Interviewer: The target is the large ribosomal RNA subunit accumulation protein YceD from Legionella spiritensis, possibly a single domain of it, and the starting design is a helical minibinder.

Target sequence: MLVRLRSAPLQTLQHIELELTERIPSYIDSPVNVQCDYRIEQRDDYYLMSLAVSGHLTVVCQRCLHSFPYHYSNHTDIAICASEEKAEKLMTDYDCIVAPNYTISLQDLIADELYLYTPENHPEKDTCDPGTTAYIRIDNAI

Starting design: NLLKEVIEIEEELAKMLKEGKISKEQLIELFVKYMRLVEDELPKNLQHAFKFFHYKSTRSDKPEDVIKEAKKLIEKLKEYASQ

This is the structural model for those sequences.
């Protein structure tokens, strides 16, 4: 889903459902289905996008290798500007993306955020079952 | 503890360069791993700088550009952690 900021509705909440299959972290089952709510505000020489993403993920715990369900929910305010010079000034206050043509892929952005905000392990460390380790020990008993 | 983590990032980057393993994906994974460990200890402007690196790197076609940006981010982190 491409958002062309120069022609997009401004200050209007947009809702879309997306399926992501590319650039998904290897510890998250693909495809990923998310709900995305976004709103665009125009500033003098940049745009501000408010992006809220939610969905139910299946994550493979990297400690015990068992899958767990994870309710993903994230909100980000991102400044989109045309140059790195402008981004350097804006990143004092905002997360920034440089897009000279003012076109953003929602799937690419959400895939980037899945890396940042989805746990690789059970959120509570003691949720991993010690019994997984125990049956590995049984394999070595002989 | 933040200075230790930043030194470890710098050492891992140096190891990758020495071994000739210049993979955009490995650099991104390295920095995401350390960002998760330290982000709550960073001021907002450095959190934004981390995310700018991430968004830029995932859109870059050239590992050398990602390496350049990684070194810039490391220097910002070292400067902060040394204060």
């Amino acid at each position: 889903m491409l958002v062309r900021l120069r022609s997009a509705p401004l200050q209007t909440l947009q809702h879309i459902e997306l399926e992501l299959t590319e650039r998904i972290p290897s510890y998250i089952d693909s495809p990923v289905n998310v709900q995305c709510d976004y709103r665009i505000e125009q500033r003098d020489d940049y745009y501000l996008m408010s992006l809220a993403v939610s969905g139910h993920l299946t994550v493979v715990c990297q400690r015990c290798l068992h899958s767990f369900p994870y309710h993903y929910s994230n909100h980000t305010d991102i400044a989109i500007c045309a140059s790195e010079e402008k981004a350097e000034k804006l990143m004092t206050d905002y997360d920034c993306i440089v897009a000279p043509n003012y076109t953003i892929s929602l799937q690419d952005l959400i895939a980037d955020e899945l890396y940042l905000y989805t746990p690789e392990n059970h959120p509570e460390k003691d949720t991993c079952d010690p019994g997984t380790t125990a049956y590995i020990r049984i394999d070595n008993a002989i | 503890n933040l200075l230790k983590e930043v030194i470890e990032i710098e050492e891992e980057l140096a190891k990758m360069l020495k071994e000739g393993k210049i993979s955009k994906e490995q650099l991104i994974e390295l920095f995401v791993k350390y960002m998760r460990l330290v982000e709550d200890e960073l001021p907002k402007n450095l959190q934004h700088a981390f995310k700018f690196f991430h968004y830029k790197s995932t859109r870059s076609d050239k590992p050398e550009d990602v390496i350049k940006e990684a070194k810039k981010l490391i220097e910002k982190l070292k400067e902060y952690a040394s204060q």

How does the design sit?

Designer: The structures and binding effects here all come from computation, not from experiment. The binder's third helix makes most of the contact. Toward its start, H48 and K51 meet the target loop around D95, while F52 lies against the target's A87, M91, C96 and V98. Further along, binder residues H54, Y55, T58 and R59 gather around the target helix carrying D112. From the binder's second helix, R36 reaches the far end of that target helix, and from the fourth, K76 pairs with the target's E88. Each mutant is compared with the parent, meaning the best design so far.

Interviewer: What does R36P do in the binder's second helix?

Designer: Predicted binding is about the same. The arginine hydrogen-bonds to the target backbone at Y115 and T118 and forms a salt bridge with E120. Proline keeps none of this, which suggests those links add little overall. The parent stays.

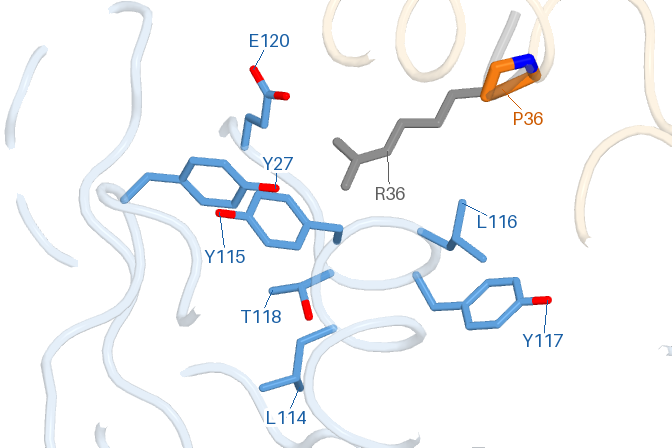
R36P near target residues Y115, T118 and E120, with the old side chain gray, the new one orange and the target's residues blue. These views use one predicted model apiece and draw its polar contacts as dashes; a bond that most other predictions lack is treated as absent in the text.

Interviewer: And R36N, at the same position?

Designer: It is expected to be neither a stronger nor a weaker binder. The shorter asparagine gives up the arginine's polar links and only brushes the target's L116. R36 remains.

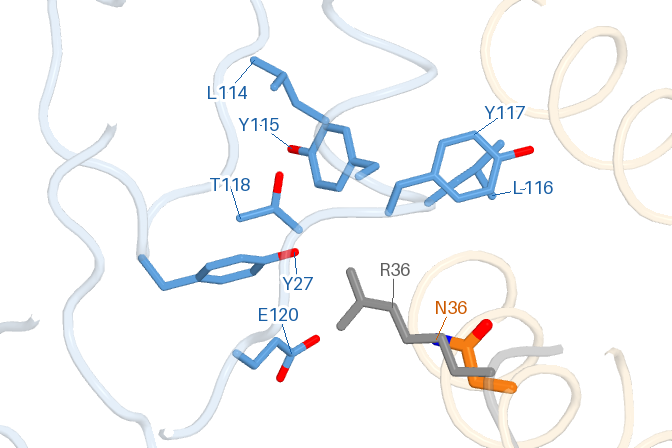
R36N with target residues Y115, L116, T118 and E120.

Interviewer: What about T58R, near the end of the third helix?

Designer: This mutant is predicted to bind more tightly, and it becomes the parent. Threonine touches and hydrogen-bonds to the target's D112. Arginine forms a salt bridge with that aspartate, lies along the target's Y115 and hydrogen-bonds to the backbone of its R23. The binder's Y55 also settles against the target's E113. A long, positive side chain probably suits this spot because it can answer the acid and cover the nearby ring at once.

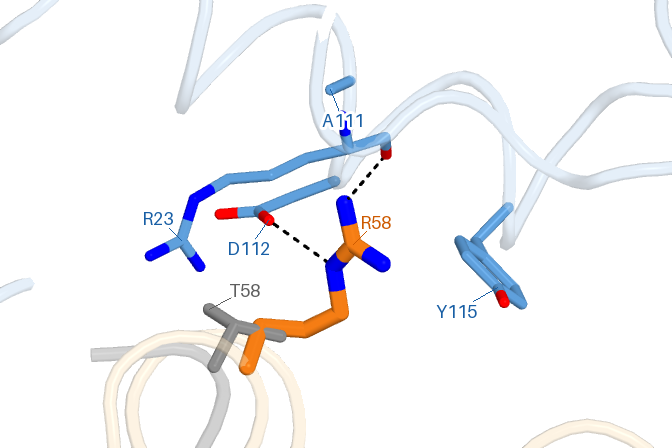
T58R with target residues R23, D112 and Y115.

Interviewer: How does A49S fare, earlier in that helix?

Designer: The predicted affinity hardly moves. Alanine and serine both just graze the target's M91, and the added hydroxyl finds no partner there. The alanine is kept.

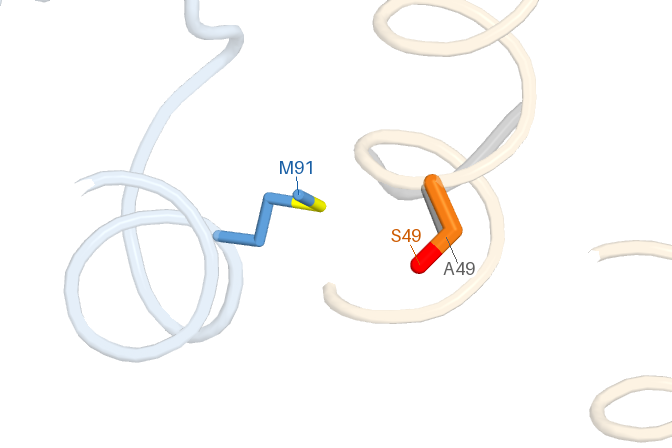
A49S beside target residue M91.

Interviewer: What happens with H48K, Y55R and K56R together, all in the third helix?

Designer: The combination is expected to be a weaker binder and is dropped. Lysine at 48 still touches the target's M91, D93 and Y94, but lacks histidine's hydrogen bonds to D93 and D95. Arginine at 55 gives up tyrosine's contact with the target's L109 and hydrogen bond to E113, and pairs with D95 instead, while the binder's K51 loses its own salt bridge to D95. Position 56 keeps its bridge to the target's E84. Putting a charge where a ring covers nonpolar surface may be costly, but the three mutations cannot be separated.

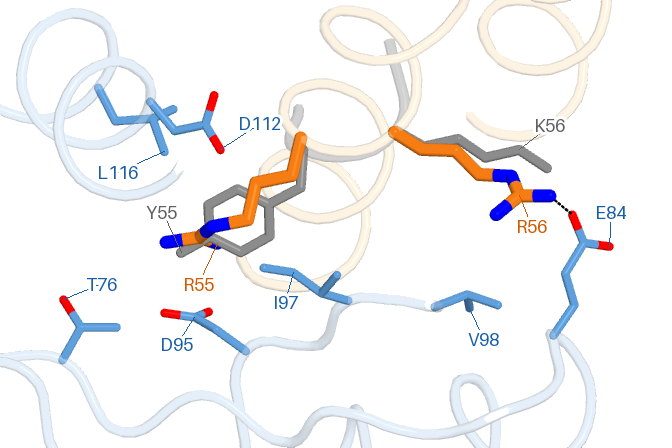
Y55R and K56R with target residues E84, D95, I97 and D112.

Interviewer: And R36K, H54F and S60A, in the second helix, the third helix and the loop after it?

Designer: That mutant is expected to be a stronger binder, so all three carry forward into the new parent. Phenylalanine at 54 loses histidine's hydrogen bond to the target's D112 backbone but still lies against D112, Y115 and L116. Lysine at 36 rests on the target's L116 and keeps a hydrogen bond to its backbone, dropping those to Y115 and T118. Position 60 stays clear of the target. The binder's V32 now meets the target's Y115 and L116, and its F50 meets L116 too. A fuller hydrophobic cluster is a plausible explanation, though no single mutation can take the credit.

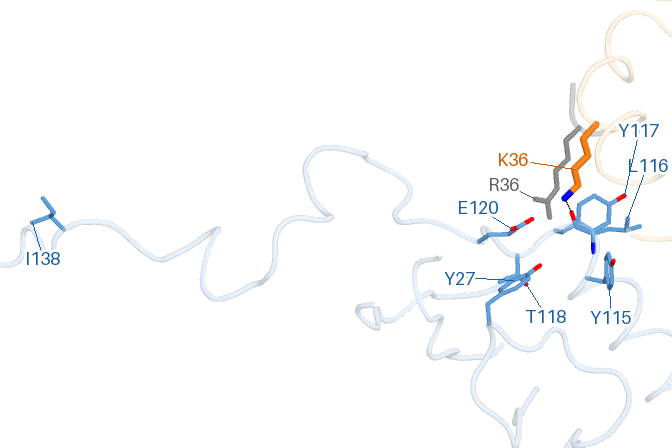
R36K with target residues Y115, L116 and T118.

Interviewer: What comes of L27F, N45R and S82A, in the second, third and fourth helices?

Designer: Binding is predicted to stay level. Binder positions 27 and 82 make no lasting contact before or after. Arginine at 45 keeps asparagine's contact with the target's T92 and adds a salt bridge to E88, while the binder's V32 slips off the target's Y115 and L116. The gains and losses may cancel, and the parent stands.

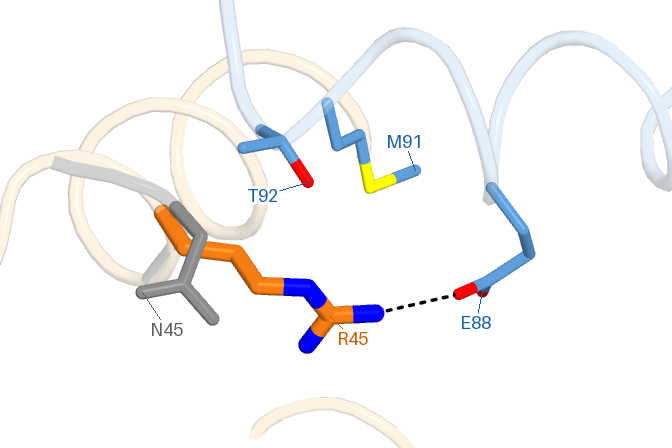
N45R with target residues E88, M91 and T92.

Interviewer: What does N45R do alone?

Designer: Again, there is no clear change in predicted binding. The arginine lies against the target's M91 as well as T92, but the bridge to E88 is absent, so that pairing looks unreliable. N45 stays.

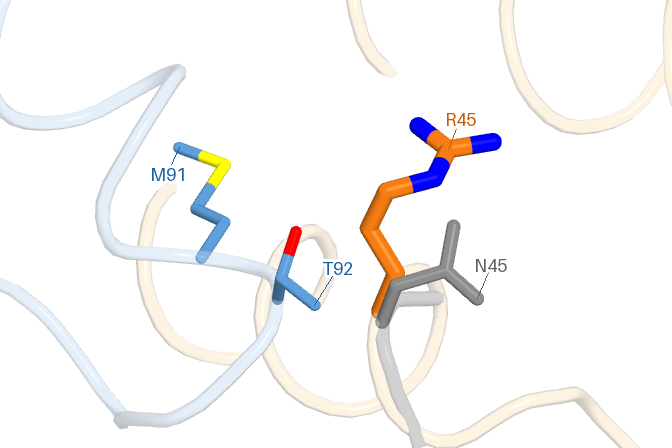
N45R with target residues M91 and T92.

Interviewer: How about K68R, in the fourth helix?

Designer: It is predicted to bind as tightly as the parent, which it does not replace. The charge is conserved, and neither side chain engages the target.

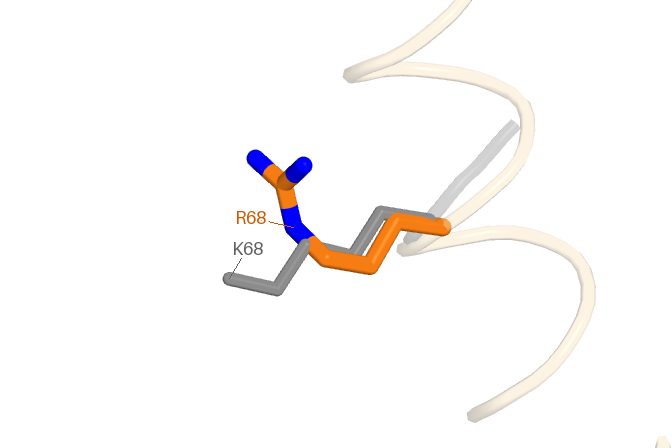
K68R, with no target residue close enough to be drawn.

Interviewer: And D65E, in the same helix?

Designer: Expected binding is essentially unchanged. Glutamate is one carbon longer than aspartate, yet neither acid finds a partner on the target. D65 is retained.

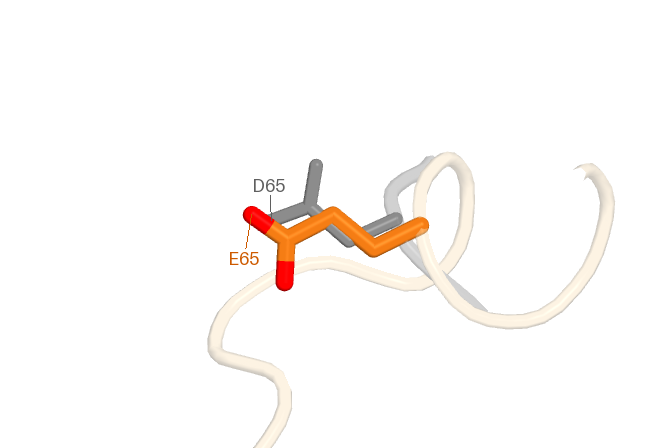
D65E, with no target residue near enough to show.

Interviewer: K18E reverses a charge in the first helix. What follows?

Designer: The mutant is expected to bind much like the parent, which stays. Neither residue holds on to the target. Elsewhere, the binder's K33 gains a salt bridge to the target's E120, its V32 leaves Y115 and L116, and its Y55 trades I78 for L116. These shifts have no obvious link to the mutation.

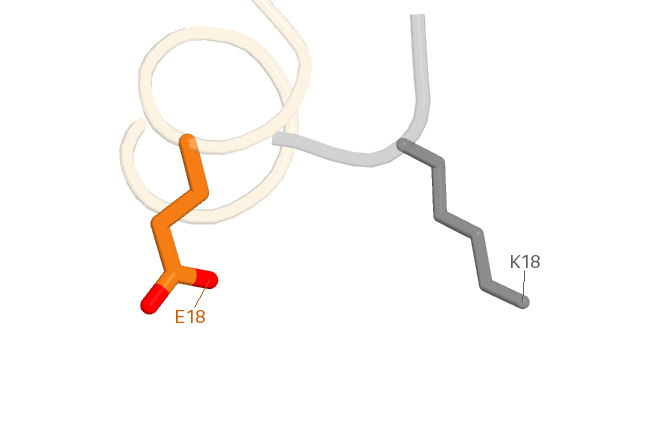
K18E, with the old binder laid onto the new pose and no target residue close enough to be drawn.

Interviewer: What about the opposite reversal in that helix, E8K?

Designer: That leaves predicted binding about where it is, and E8 is kept. The position is off the interface with either charge, so the lysine picks up none of the target's acids.

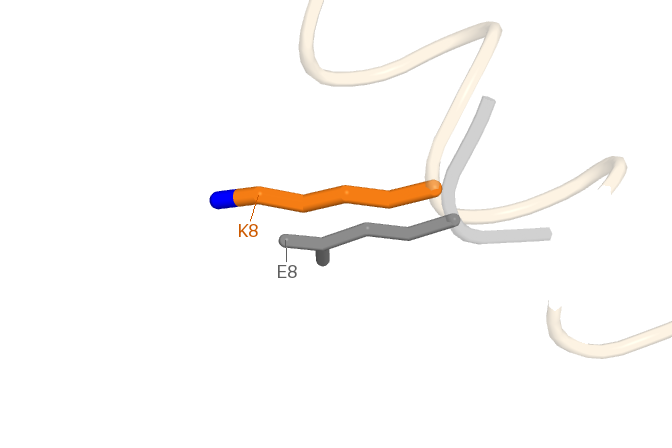
E8K, with no target residue within drawing distance.

Interviewer: Back in the third helix, what does H48R do?

Designer: It is predicted to bind neither more tightly nor more weakly. Histidine hydrogen-bonds to the target's D93 backbone and to D95. Arginine lets go of D95 and bonds to the backbone of M91, T92 and D93, while still touching Y94. One set of hydrogen bonds seems able to stand in for another. The parent keeps H48.

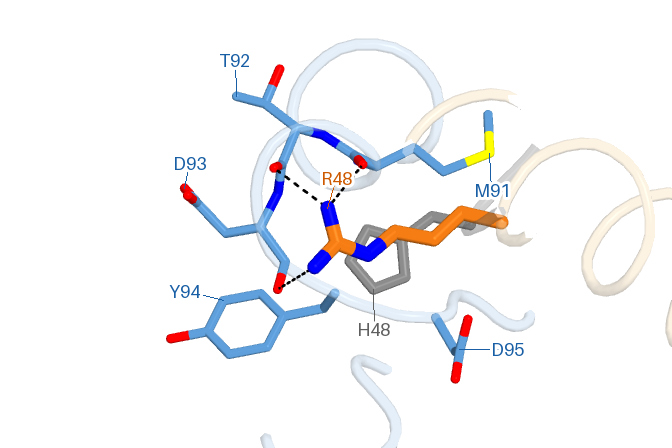
H48R with target residues M91, T92, D93, Y94 and D95.

Interviewer: And K4E in the first helix, with I67V and K68R in the fourth?

Designer: No real difference in binding is predicted. None of these binder positions engages the target with either its old or its new side chain, and the mutations are left behind.

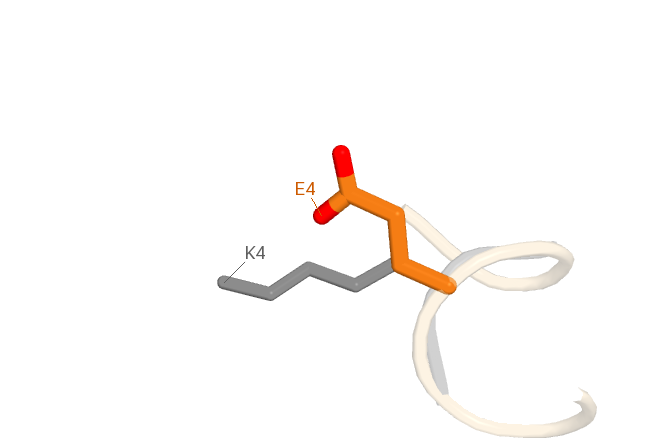
K4E, with no target residue close enough to appear.

Interviewer: What is the effect of F54V, Y55M and R58Q, all in the third helix?

Designer: This mutant is predicted to bind far more weakly, so the parent remains. Valine at 54 reaches only the target's L116, losing D112 and Y115. Methionine at 55 keeps the target's I97 and D112, but loses I78, L109 and the hydrogen bond to E113. Glutamine at 58 cannot form the salt bridge and merely skims the target's R23, D112 and Y115. The binder's V32 also leaves the target's L116. Stripping two rings and a charge from one patch probably explains the drop, though each mutation's share is unknown.

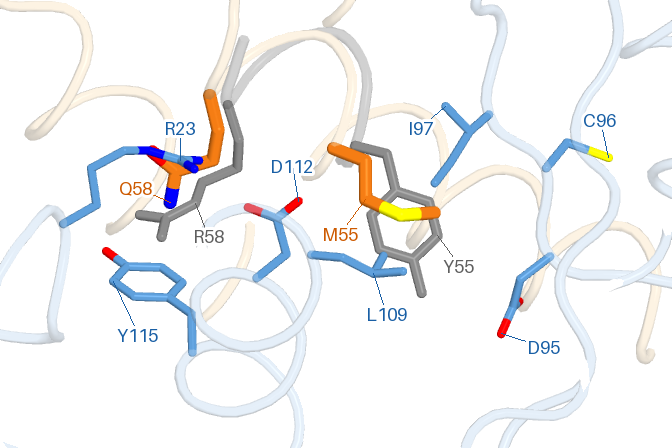
Y55M and R58Q with target residues R23, I97, L109, D112 and Y115.

Interviewer: How does F52K fare, in the middle of that helix?

Designer: Its expected affinity is close to the parent's. Phenylalanine lies against the target's E84, A87, M91, C96 and V98. Lysine loses C96 and V98, but its carbon chain still covers A87 and M91 while its charged tip pairs with E84. That salt bridge may make up for the lost nonpolar contact. F52 stays.

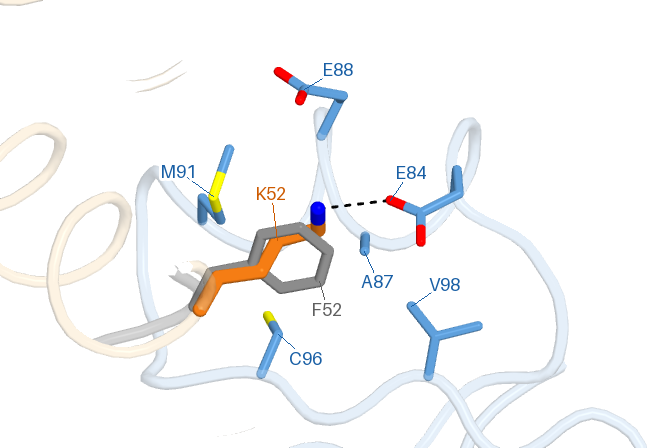
F52K with target residues E84, A87, M91, C96 and V98.

Interviewer: What about N45S, at the start of the same helix?

Designer: Predicted binding holds steady. Asparagine rests against the target's T92, whereas the smaller serine only grazes M91 and T92. With arginine also tolerated, this edge position seems to contribute little, and it stays asparagine.

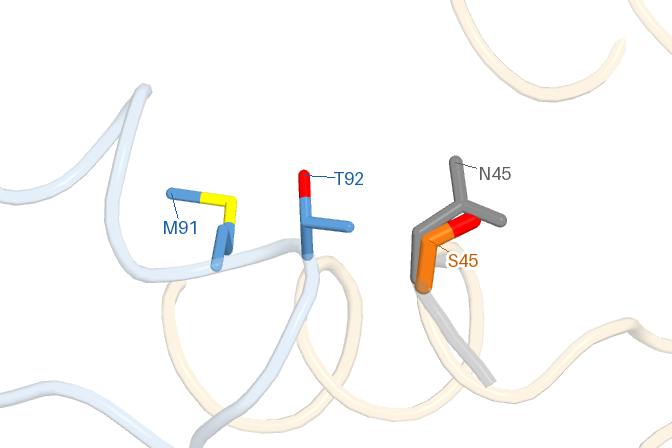
N45S with target residues M91 and T92.

Interviewer: And K15E, D61E and K68R, in the first helix, a loop and the fourth helix?

Designer: Together they are expected to leave binding much as it is, and they are not carried forward. None of the three positions makes a lasting target contact before or after. Some distant contacts shift, including loss of the salt bridge between the binder's K51 and the target's D95, without an evident cause.

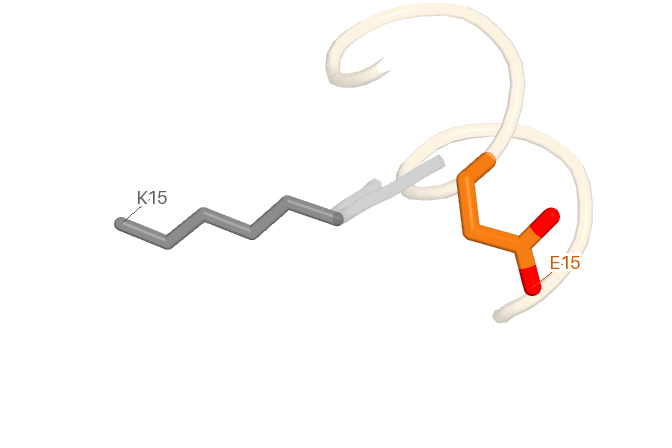
K15E, with the old binder laid onto the new pose and no target residue near enough to show.

Interviewer: Which design is best overall?

Designer: The one carrying R36K, H54F, T58R and S60A. It is expected to be a much stronger binder than the starting design, and its interface is predicted with confidence.

Final design: NLLKEVIEIEEELAKMLKEGKISKEQLIELFVKYMKLVEDELPKNLQHAFKFFFYKSRRADKPEDVIKEAKKLIEKLKEYASQ

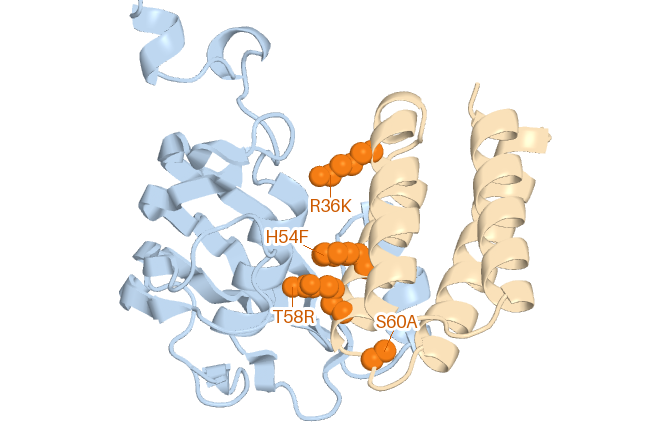
The whole final complex, with the target pale blue, the binder pale orange and the side chains that differ from the start as orange spheres.

Interviewer: So what does this target want from a binder?

Designer: The predictions favor large side chains at binder positions 54, 55 and 58, around the target's D112. The clearest case is arginine at 58, which pairs with that acid and covers the target's Y115, and is the only mutation predicted to tighten binding on its own. At 55 they favor tyrosine, whose ring covers the target's I78, I97 and L109 while its hydroxyl can bond to E113. At 54 they favor phenylalanine against the target's Y115 and L116, supported by the binder's V32 and F50. The evidence for both rings comes only from combined mutations.

The rest of the interface looks more forgiving. Binder position 48 takes histidine or arginine, either of which hydrogen-bonds to the target backbone around D93. Position 52 takes a ring, or a lysine that reaches the target's E84. The binder's K51, K56, R59, K72 and K76 complement the acidic target surface, though their individual worth is untested.

The main thing to avoid is shrinking 54, 55 and 58 together. Replacing Y55 with a charge is also suspect, as both mutants lacking that tyrosine are predicted to bind more weakly. Single swaps at 36, 45 and 49, and charge changes away from the interface, bring no predicted gain.